# Designing an antibody against a Yersiniaceae DUF4942 protein

How does an antibody grip a surface crowded with charge? This site on the DUF4942 domain-containing protein from Yersiniaceae mixes arginines and acidic side chains with aromatic rings. A binder must replace the water it strips from the charged groups while also covering the nonpolar surface between them.

Target sequence: MINVFKSLSWDYKSNHPCRFGKKIIVSNLVSYNQWGFTLNHSYRRDQLADLERMLFLLEGKAIPDNRRDVTARLYEHISAHRQKTEVYEDEYFAIKYFMKGSAHLTFKKPALIDKMNDIIAKHYPRTLATSR

Starting antibody Fv: VH: EVQLVESGGGLVQPGGSLRLSCAASGFTVSDYYMTWVRQAPGKGLEWIGYIQNLNGNTYYASWAKSRSTISRDTSKNTVYLQMGSLRAEDMAVYYCARIQLGKYLAMDAWGQGTTVTVSS VL: AIRMTQSPSSFSASTGDRVTITCQASESNVYPPSWYQQKPGKAPKLLIYYASRLQSGVPSRFSGSGSGTDFTLTISSLQPEDFATYYCAQLTSNPEDAIVFGGGTKVEIK

Computed backbone of the complex, before any changes:
């Protein structure tokens, strides 16, 4: 759970995580090649799955099976929209992917953003400052 | 126990069609990608196509796309392959397999296969 | 189209030998492959996934390695039950070549 915050909210200039806003940019999530868009087999895919798991836990819900998680649903969405971007949307996320390999992820539940930011505030200075 | 059992093989005439079934037990077919793979006598493995678990969309090898249909019946926990315009090179053992999803994609369960013989 | 070139196509070996089989992908931007064992008249069986991860129930004498385009299956001490044909396979981003198999390597008793 903490690794998701470090990875997705990390500010390389300040060497600290930032608060989550309504929208985040996830680099290297997709690729565009001669066959169109695809979801990368990368640690960014794993981080997206962990983010969803965290949101489910914050709502008191059972976490999704990896066959039905956001990465599975996004993969099948991209498989059907290979030639040009079509925004993926579910209960928690709107995700727009781009040819340069990044994706813009919009959180649809503001109360969950607040809960995520409370977790960052509790862990932010001690976890990151002492890990050097 | 995870099991896949193919059926519907047999003797087919050139120009005919095949209709194969893959009955699954120990898991739900709509929870996995399900794929068909064939192997001609003395030859290697050749991918035919698959059906995706969530949306049920099908994708095929380029040689198979024009004459193949993969489908599933979730009430019978069964996946089907229908292929027309059969030729001698379609003589093979036909396998179905389950694709383990997530980060570590692999065909983690296979049926024993059903044999299709094409003759005049 | 993406190709998986597997070598050697066949060879003879003795019980106790260290066996190495290689698989080369035609492109470097590929999913880490899986390895399968097939005995005559039987279906393939998954041995290794994600290039190096051992499938549950597979003996530890089997290992996988490699990165980029070059991948290897190793059997550290060949047993009588290991005489079989071995295939590498890869899932790709090409919807018409979503699964690509190597040509196979037949391991025969000397």
């Amino acid at each position: 759970m903490i690794n998701v915050f470090k990875s997705l909210s990390w500010d390389y200039k300040s060497n600290h995580p930032c608060r989550f806003g309504k929208k985040i940019i996830v680099s290297n999530l997709v690729s565009y090649n001669q066959w169109g868009f695809t979801l990368n087999h990368s640690y960014r895919r794993d981080q997206l799955a962990d983010l969803e798991r965290m949101l489910f836990l914050l709502e008191g819900k059972a976490i999704p099976d990896n066959r039905r998680d956001v990465t599975a649903r996004l993969y099948e969405h991209i498989s059907a929209h290979r030639q040009k971007t079509e925004v993926y949307e579910d209960e928690y996320f709107a995700i727009k992917y781009f040819m340069k390999g990044s994706a813009h992820l919009t959180f649809k539940k503001p109360a969950l953003i607040d809960k995520m930011n409370d977790i960052i505030a509790k862990h932010y200075p001690r976890t990151l400052a002492t890990s050097r | 126990e995870v099991q896949l059992v193919e059926s519907g093989g047999g003797l087919v005439q050139p120009g005919g069609s095949l209709r194969l079934s893959c009955a699954a037990s120990g898991f739900t077919v709509s929870d996995y990608y399900m794929t068909w793979v064939r192997q001609a006598p003395g030859k290697g493995l050749e991918w035919i196509g698959y059906i995706q678990n969530l949306n049920g969309n099908t994708y095929y090898a380029s040689w198979a796309k024009s004459r193949s249909t993969i489908s599933r019946d979730t009430s019978k926990n069964t996946v089907y392959l229908q292929m027309g315009s059969l030729r001698a090179e379609d003589m093979a053992v036909y396998y179905c397999a389950r694709i383990q999803l997530g980060k570590y994609l692999a065909m983690d369960a296979w049926g024993q296969g059903t044999t299709v013989t094409v003759s005049s | 189209a993406i190709r998986m070139t597997q070598s050697p196509s066949s060879f003879s070996a003795s019980t106790g030998d260290r066996v190495t089989i290689t698989c080369q992908a035609s492109e470097s931007n590929v999913y880490p492959p899986s390895w399968y064992q097939q005995k005559p008249g039987k279906a393939p069986k998954l041995l290794i996934y994600y290039a190096s991860r051992l499938q549950s129930g597979v003996p530890s004498r089997f290992s996988g390695s490699g990165s980029g385009t070059d991948f290897t299956l190793t059997i550290s001490s060949l047993q009588p039950e290991d005489f079989a044909t071995y295939y590498c396979a890869q899932l790709t981003s090409n919807p018409e070549d979503a699964i690509v198999f190597g040509g196979g390597t037949k391991v025969e008793i000397k």

Antibody residues carry H: for the heavy chain or L: for the light, and target residues have no prefix. Numbering runs sequentially along each chain. All structures and outcomes are computed, not measured: each outcome reflects how a structure prediction model rates the variant's interface.

Round 1. What happens with Y to F at position H:32 in CDR-H1 and L to N at position H:54 in CDR-H2? Prediction: The variant scores far below the starting design and is dropped. Originally, H:Y32 rests against R67 and hydrogen bonds to it, while H:L54 fits among R68, A72, R73 and E76. Phenylalanine lacks the hydroxyl, and asparagine puts an amide where leucine offers hydrocarbon. Either could hurt, but the variant has no reliable pose to inspect.

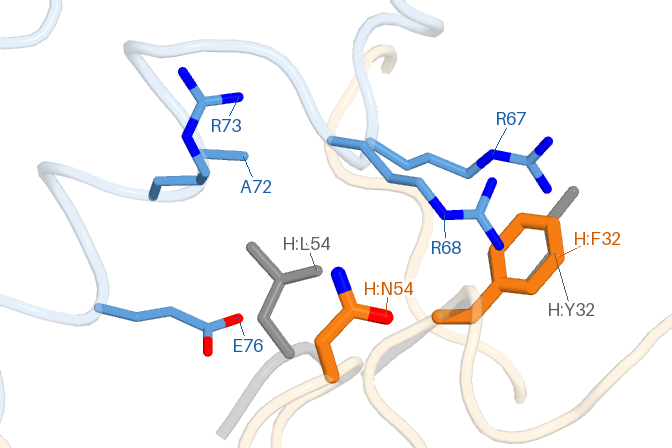
Y to F at H:32 and L to N at H:54, overlaid on the earlier pose, with old side chains gray, new ones orange and target residues R67, R68, A72, R73 and E76 blue. Only one of the repeated predictions is pictured each time, with dashes for its possible hydrogen bonds; the text goes by what most predictions agree on, which may be fewer bonds.

Round 2. What about Y to F at position H:33 in CDR-H1, with N to R at position L:94 in CDR-L3? Prediction: This pair is computed to be strongly unfavorable and is set aside. H:Y33 lies against Y75 and E76 and hydrogen bonds to the latter, while L:N94 touches W35. The new contacts are uncertain, though removing a hydroxyl may deprive the glutamate of a partner.

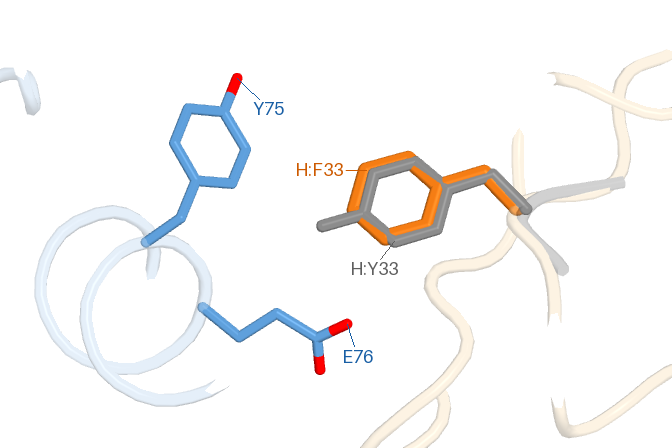
Y to F at H:33, overlaid on the earlier pose beside Y75 and E76.

Round 3. How do Y to L at position H:59 in CDR-H2 and N to A at position L:94 fare? Prediction: Together they score far below the start, so neither stays. H:Y59 leans on S79 and hydrogen bonds to its backbone, a bond leucine's side chain cannot make. Alanine offers W35 less surface than asparagine does. Without a dependable new structure, both explanations are inferences.

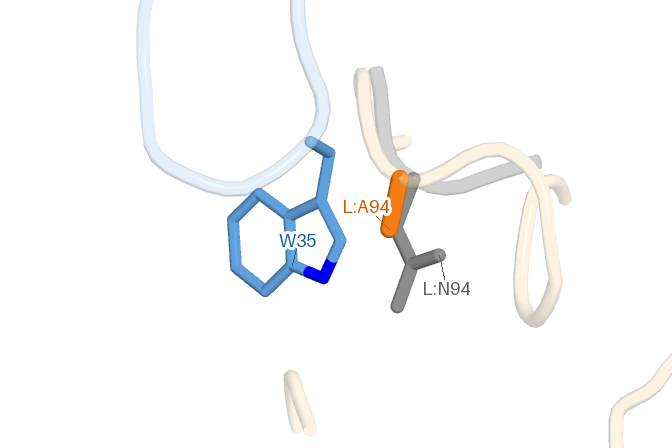
N to A at L:94, beside W35.

Round 4. What follows from D to S at position H:31 in CDR-H1 and G to L at position H:102 in CDR-H3? Prediction: The result is strongly unfavorable, and the start is retained. H:D31 forms salt bridges with R67 and R68, which neutral serine cannot preserve. H:G102 only grazes R45 and N66. Lost charge pairing is a plausible cause, but the model cannot place this variant with confidence, leaving leucine's role unknown.

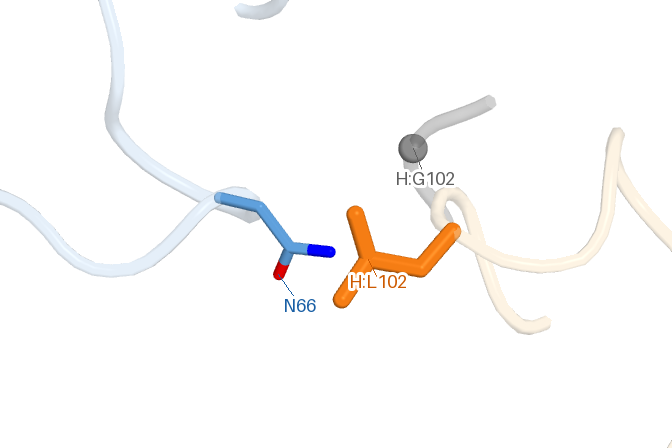
G to L at H:102, superimposed on the earlier pose near N66.

Round 5. What is the effect of D to Y at position H:31 with N to I at position L:94? Prediction: The design scores far below the start and is discarded. Tyrosine can stack against arginine, but it gives up the negative charge facing R67 and R68. Isoleucine puts a branched hydrocarbon where an amide meets W35. No trustworthy pose shows how either settles.

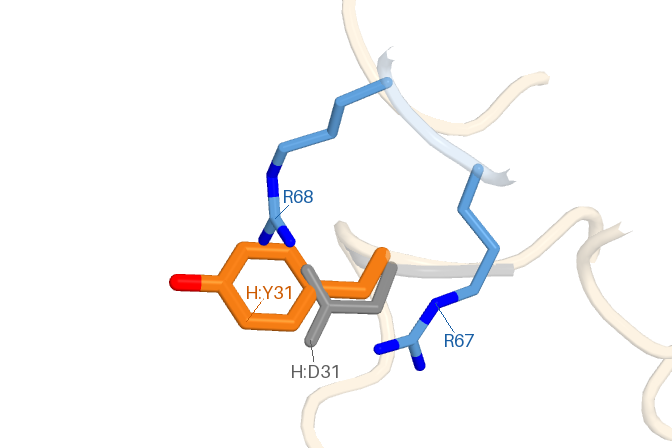
D to Y at H:31, overlaid on the earlier pose with R67 and R68.

Round 6. How does the design respond to L to K at position H:54 and P to L at position L:33 in CDR-L1? Prediction: The replacements are computed to be highly unfavorable and are not kept. Lysine might pair with E76, but it also brings positive charge between R68 and R73. L:P33 has no consistent target contact, though its rigid ring may shape the loop. The variant's placement is too uncertain to support either explanation.

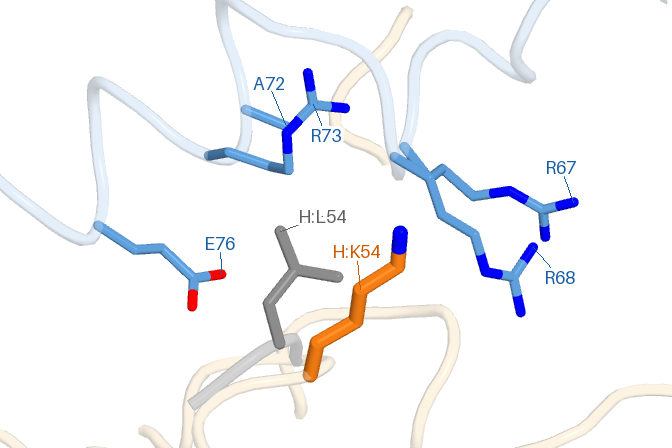
L to K at H:54, set on the earlier pose among R67, R68, A72, R73 and E76.

Round 7. What if D to S at position H:31 accompanies N to G at position L:94? Prediction: This combination scores far below the start, which stays in place. Serine forfeits the salt bridges, and glycine removes the side chain beside W35 and may loosen the loop. No clear binding geometry emerges. The rounds that change H:D31 suggest its charge matters, although each includes another replacement.

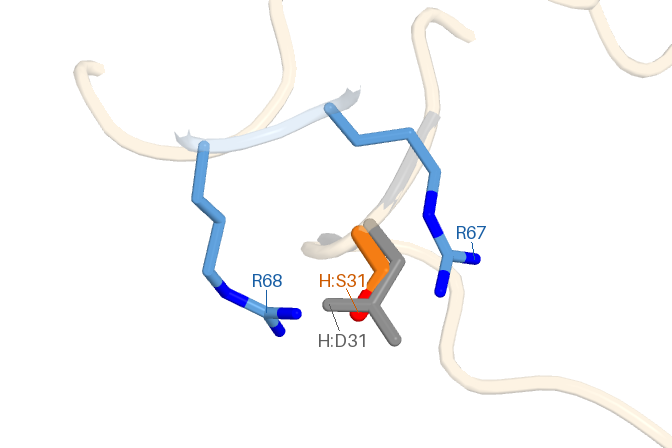
D to S at H:31, superimposed on the earlier pose beside R67 and R68.

Round 8. What comes of Y to K at position H:32 and N to L at position H:55 in CDR-H2? Prediction: The pair is strongly unfavorable and is dropped. Lysine exchanges a ring that touches and hydrogen bonds to R67 for a charge likely to repel it. H:N55 bonds to E76 through both backbone and side chain, and leucine could keep only the backbone bond. With the new pose unresolved, neither replacement can be singled out.

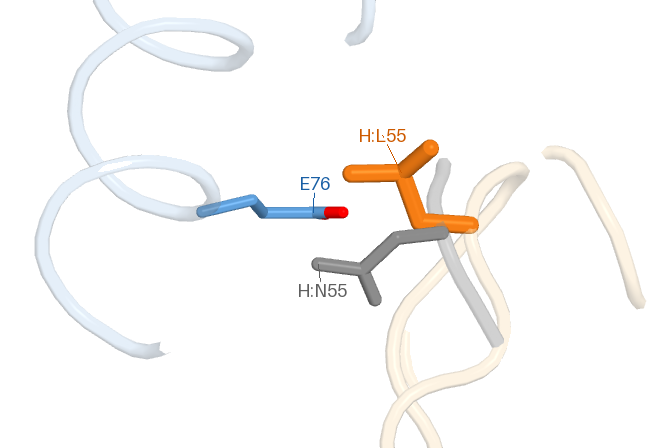
N to L at H:55, overlaid on the earlier pose next to E76.

Round 9. How do N to K at position L:94 and P to T at position L:95, neighbors in CDR-L3, perform? Prediction: They score far below the start and are left behind. The original residues rest on W35 and R82, respectively. Lysine adds positive charge near that arginine, while threonine releases proline's backbone restraint. Either may unsettle the loop, but the new contacts cannot be assigned reliably.

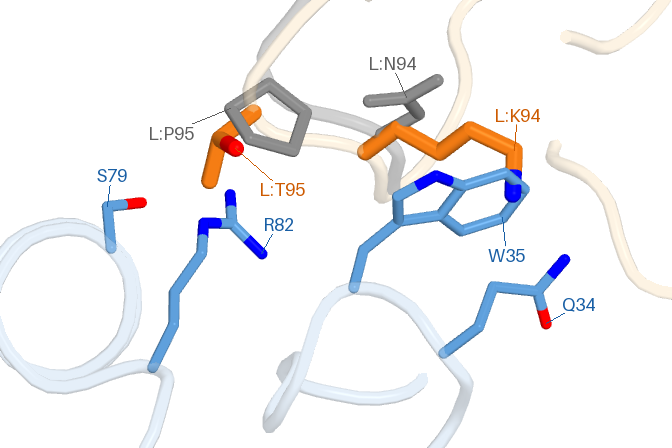
N to K at L:94 and P to T at L:95, with Q34, W35, S79 and R82.

Round 10. What about N to K at position H:53 in CDR-H2 and Y to N at position L:31 in CDR-L1? Prediction: The computed effect is very unfavorable, leaving the start as the best design so far. H:N53 hydrogen bonds to the backbone of R67, where lysine would face like charges. L:Y31 touches H41 and hydrogen bonds to R45, which the shorter asparagine may not reach. There is no credible new pose to confirm either idea.

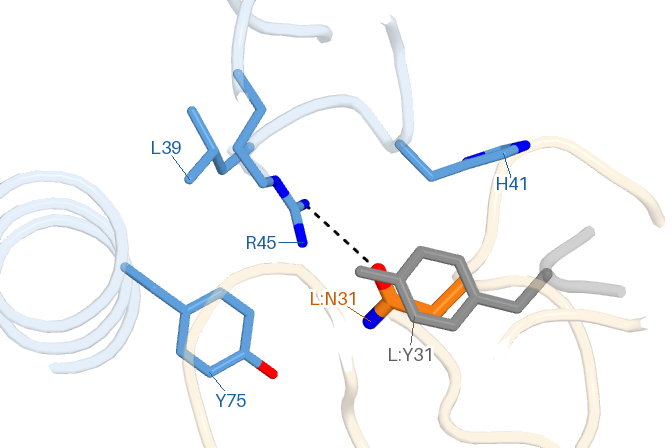
Y to N at L:31, among L39, H41, R45 and Y75.

Round 11. What happens with L to I at position H:54 and S to V at position L:93 in CDR-L3? Prediction: The variant scores above the start and becomes the best design so far. Isoleucine preserves leucine's contacts with R68, A72, R73 and E76, including the backbone hydrogen bond to E76. Valine still touches T38 but loses serine's hydrogen bonds to N33 and R82. Elsewhere, the backbone of H:S30 gains a hydrogen bond to R68. Both new side chains branch close to the backbone and may steady their loops, but their contributions cannot be separated.

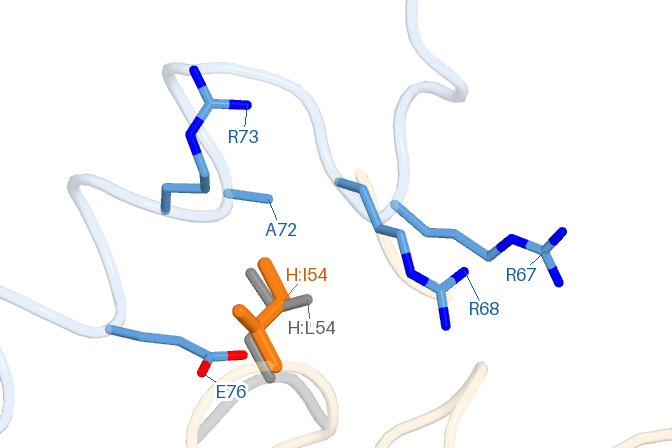
L to I at H:54, among R67, R68, A72, R73 and E76.

Round 12. What follows from I to S at position H:54 and V to S at position L:93? Prediction: This scores far below the best design so far, so H:I54 and L:V93 remain. Isoleucine fills the space around A72 and valine meets T38, whereas the serine variant has no dependable pose. Because L:93 is back to its original residue, the variant differs from the start only at H:54. Since the start does have a defined interface, this suggests that H:54 needs nonpolar bulk.

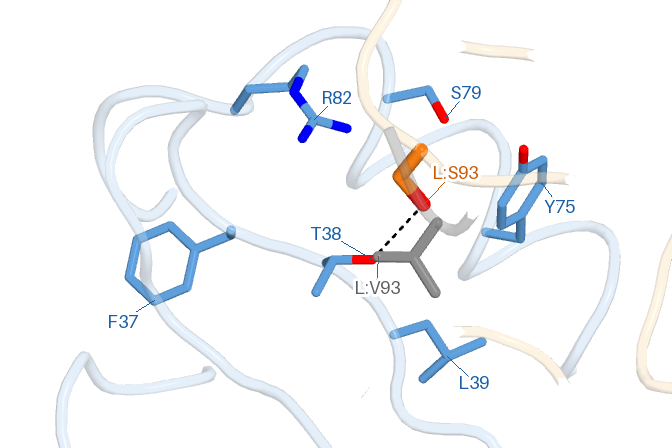
V to S at L:93, with F37, T38, L39, Y75, S79 and R82.

Round 13. How do N to M at position H:55 and G to K at position H:102 fare? Prediction: They are computed to be favorable, and both join the best design so far. Methionine keeps the E76 contact and backbone hydrogen bond, and asparagine's side-chain bond is already absent by this stage. Where glycine has no lasting contact, lysine lies along N66, forms a salt bridge with D69 and hydrogen bonds to T71. Its long, charged side chain is the likelier source of the gain, although neither replacement is tested alone.

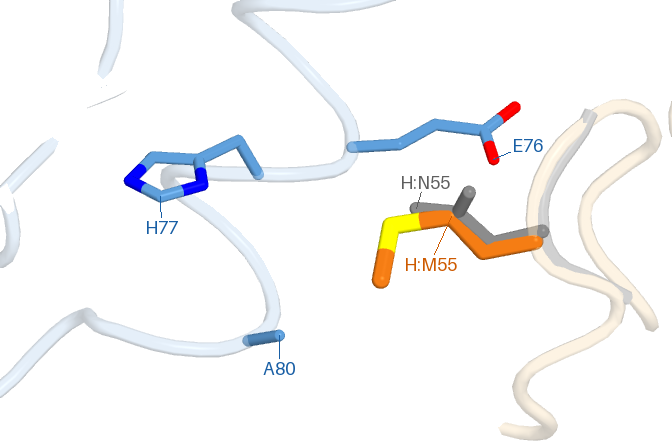
N to M at H:55, beside E76, H77 and A80.

Round 14. What is the effect of L to I at position H:101 and Y to L at position H:104, both in CDR-H3? Prediction: The pair scores below the best design so far and is not adopted. H:L101, which touches R67 in the starting design, now sits against A72 and Y75, and isoleucine makes no consistent contact in its place. Leucine at H:104 still meets H41, as tyrosine does. The loss may therefore come from altered branching at H:101, though the missing aromatic ring could also count.

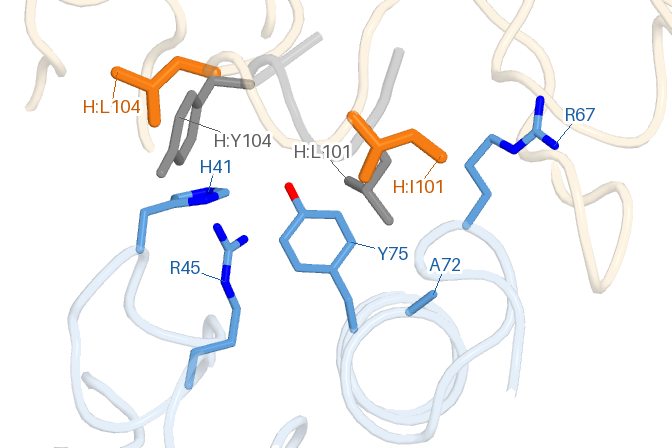
L to I at H:101 and Y to L at H:104, with H41, R45, R67, A72 and Y75.

The best design overall comes from round 13 and carries H:I54, H:M55, H:K102 and L:V93. It scores far above the start, and its interface is predicted with moderate confidence.

Final sequence: VH: EVQLVESGGGLVQPGGSLRLSCAASGFTVSDYYMTWVRQAPGKGLEWIGYIQNIMGNTYYASWAKSRSTISRDTSKNTVYLQMGSLRAEDMAVYYCARIQLKKYLAMDAWGQGTTVTVSS VL: AIRMTQSPSSFSASTGDRVTITCQASESNVYPPSWYQQKPGKAPKLLIYYASRLQSGVPSRFSGSGSGTDFTLTISSLQPEDFATYYCAQLTVNPEDAIVFGGGTKVEIK

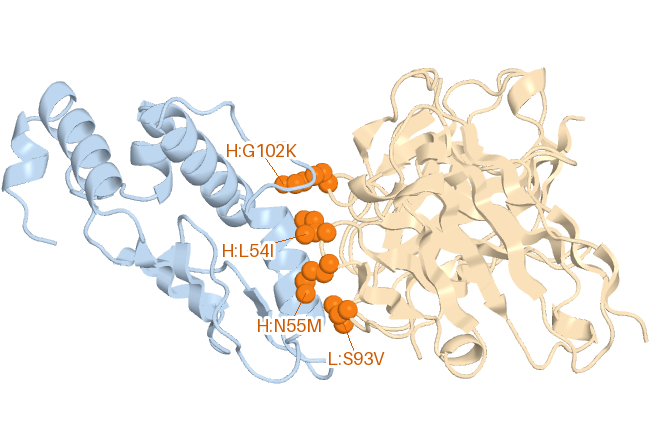
The whole final complex, with the target pale blue, the binder pale orange and side chains that differ from the start as orange spheres.

What does this target want from a binder? The predictions favor branched nonpolar side chains against the helix around A72, with isoleucine at H:54 and leucine at H:101. They favor charges matched to local partners, with aspartate at H:31 facing R68 and lysine at H:102 reaching D69. Tyrosines at H:32, H:33 and H:59 supply both surface and hydrogen bonds to R67, E76 and S79, respectively, while the backbone from H:53 to H:55 also bonds to E76. On the light chain, L:V93, L:N94 and L:P95 gather around W35 in the final model, and L:Y31 covers H41.

The predictions disfavor polar or charged residues at H:54. More tentatively, since the replacements come in pairs, they argue against removing the H:31 charge, replacing the interface tyrosines or L:N94, and placing lysine beside R67.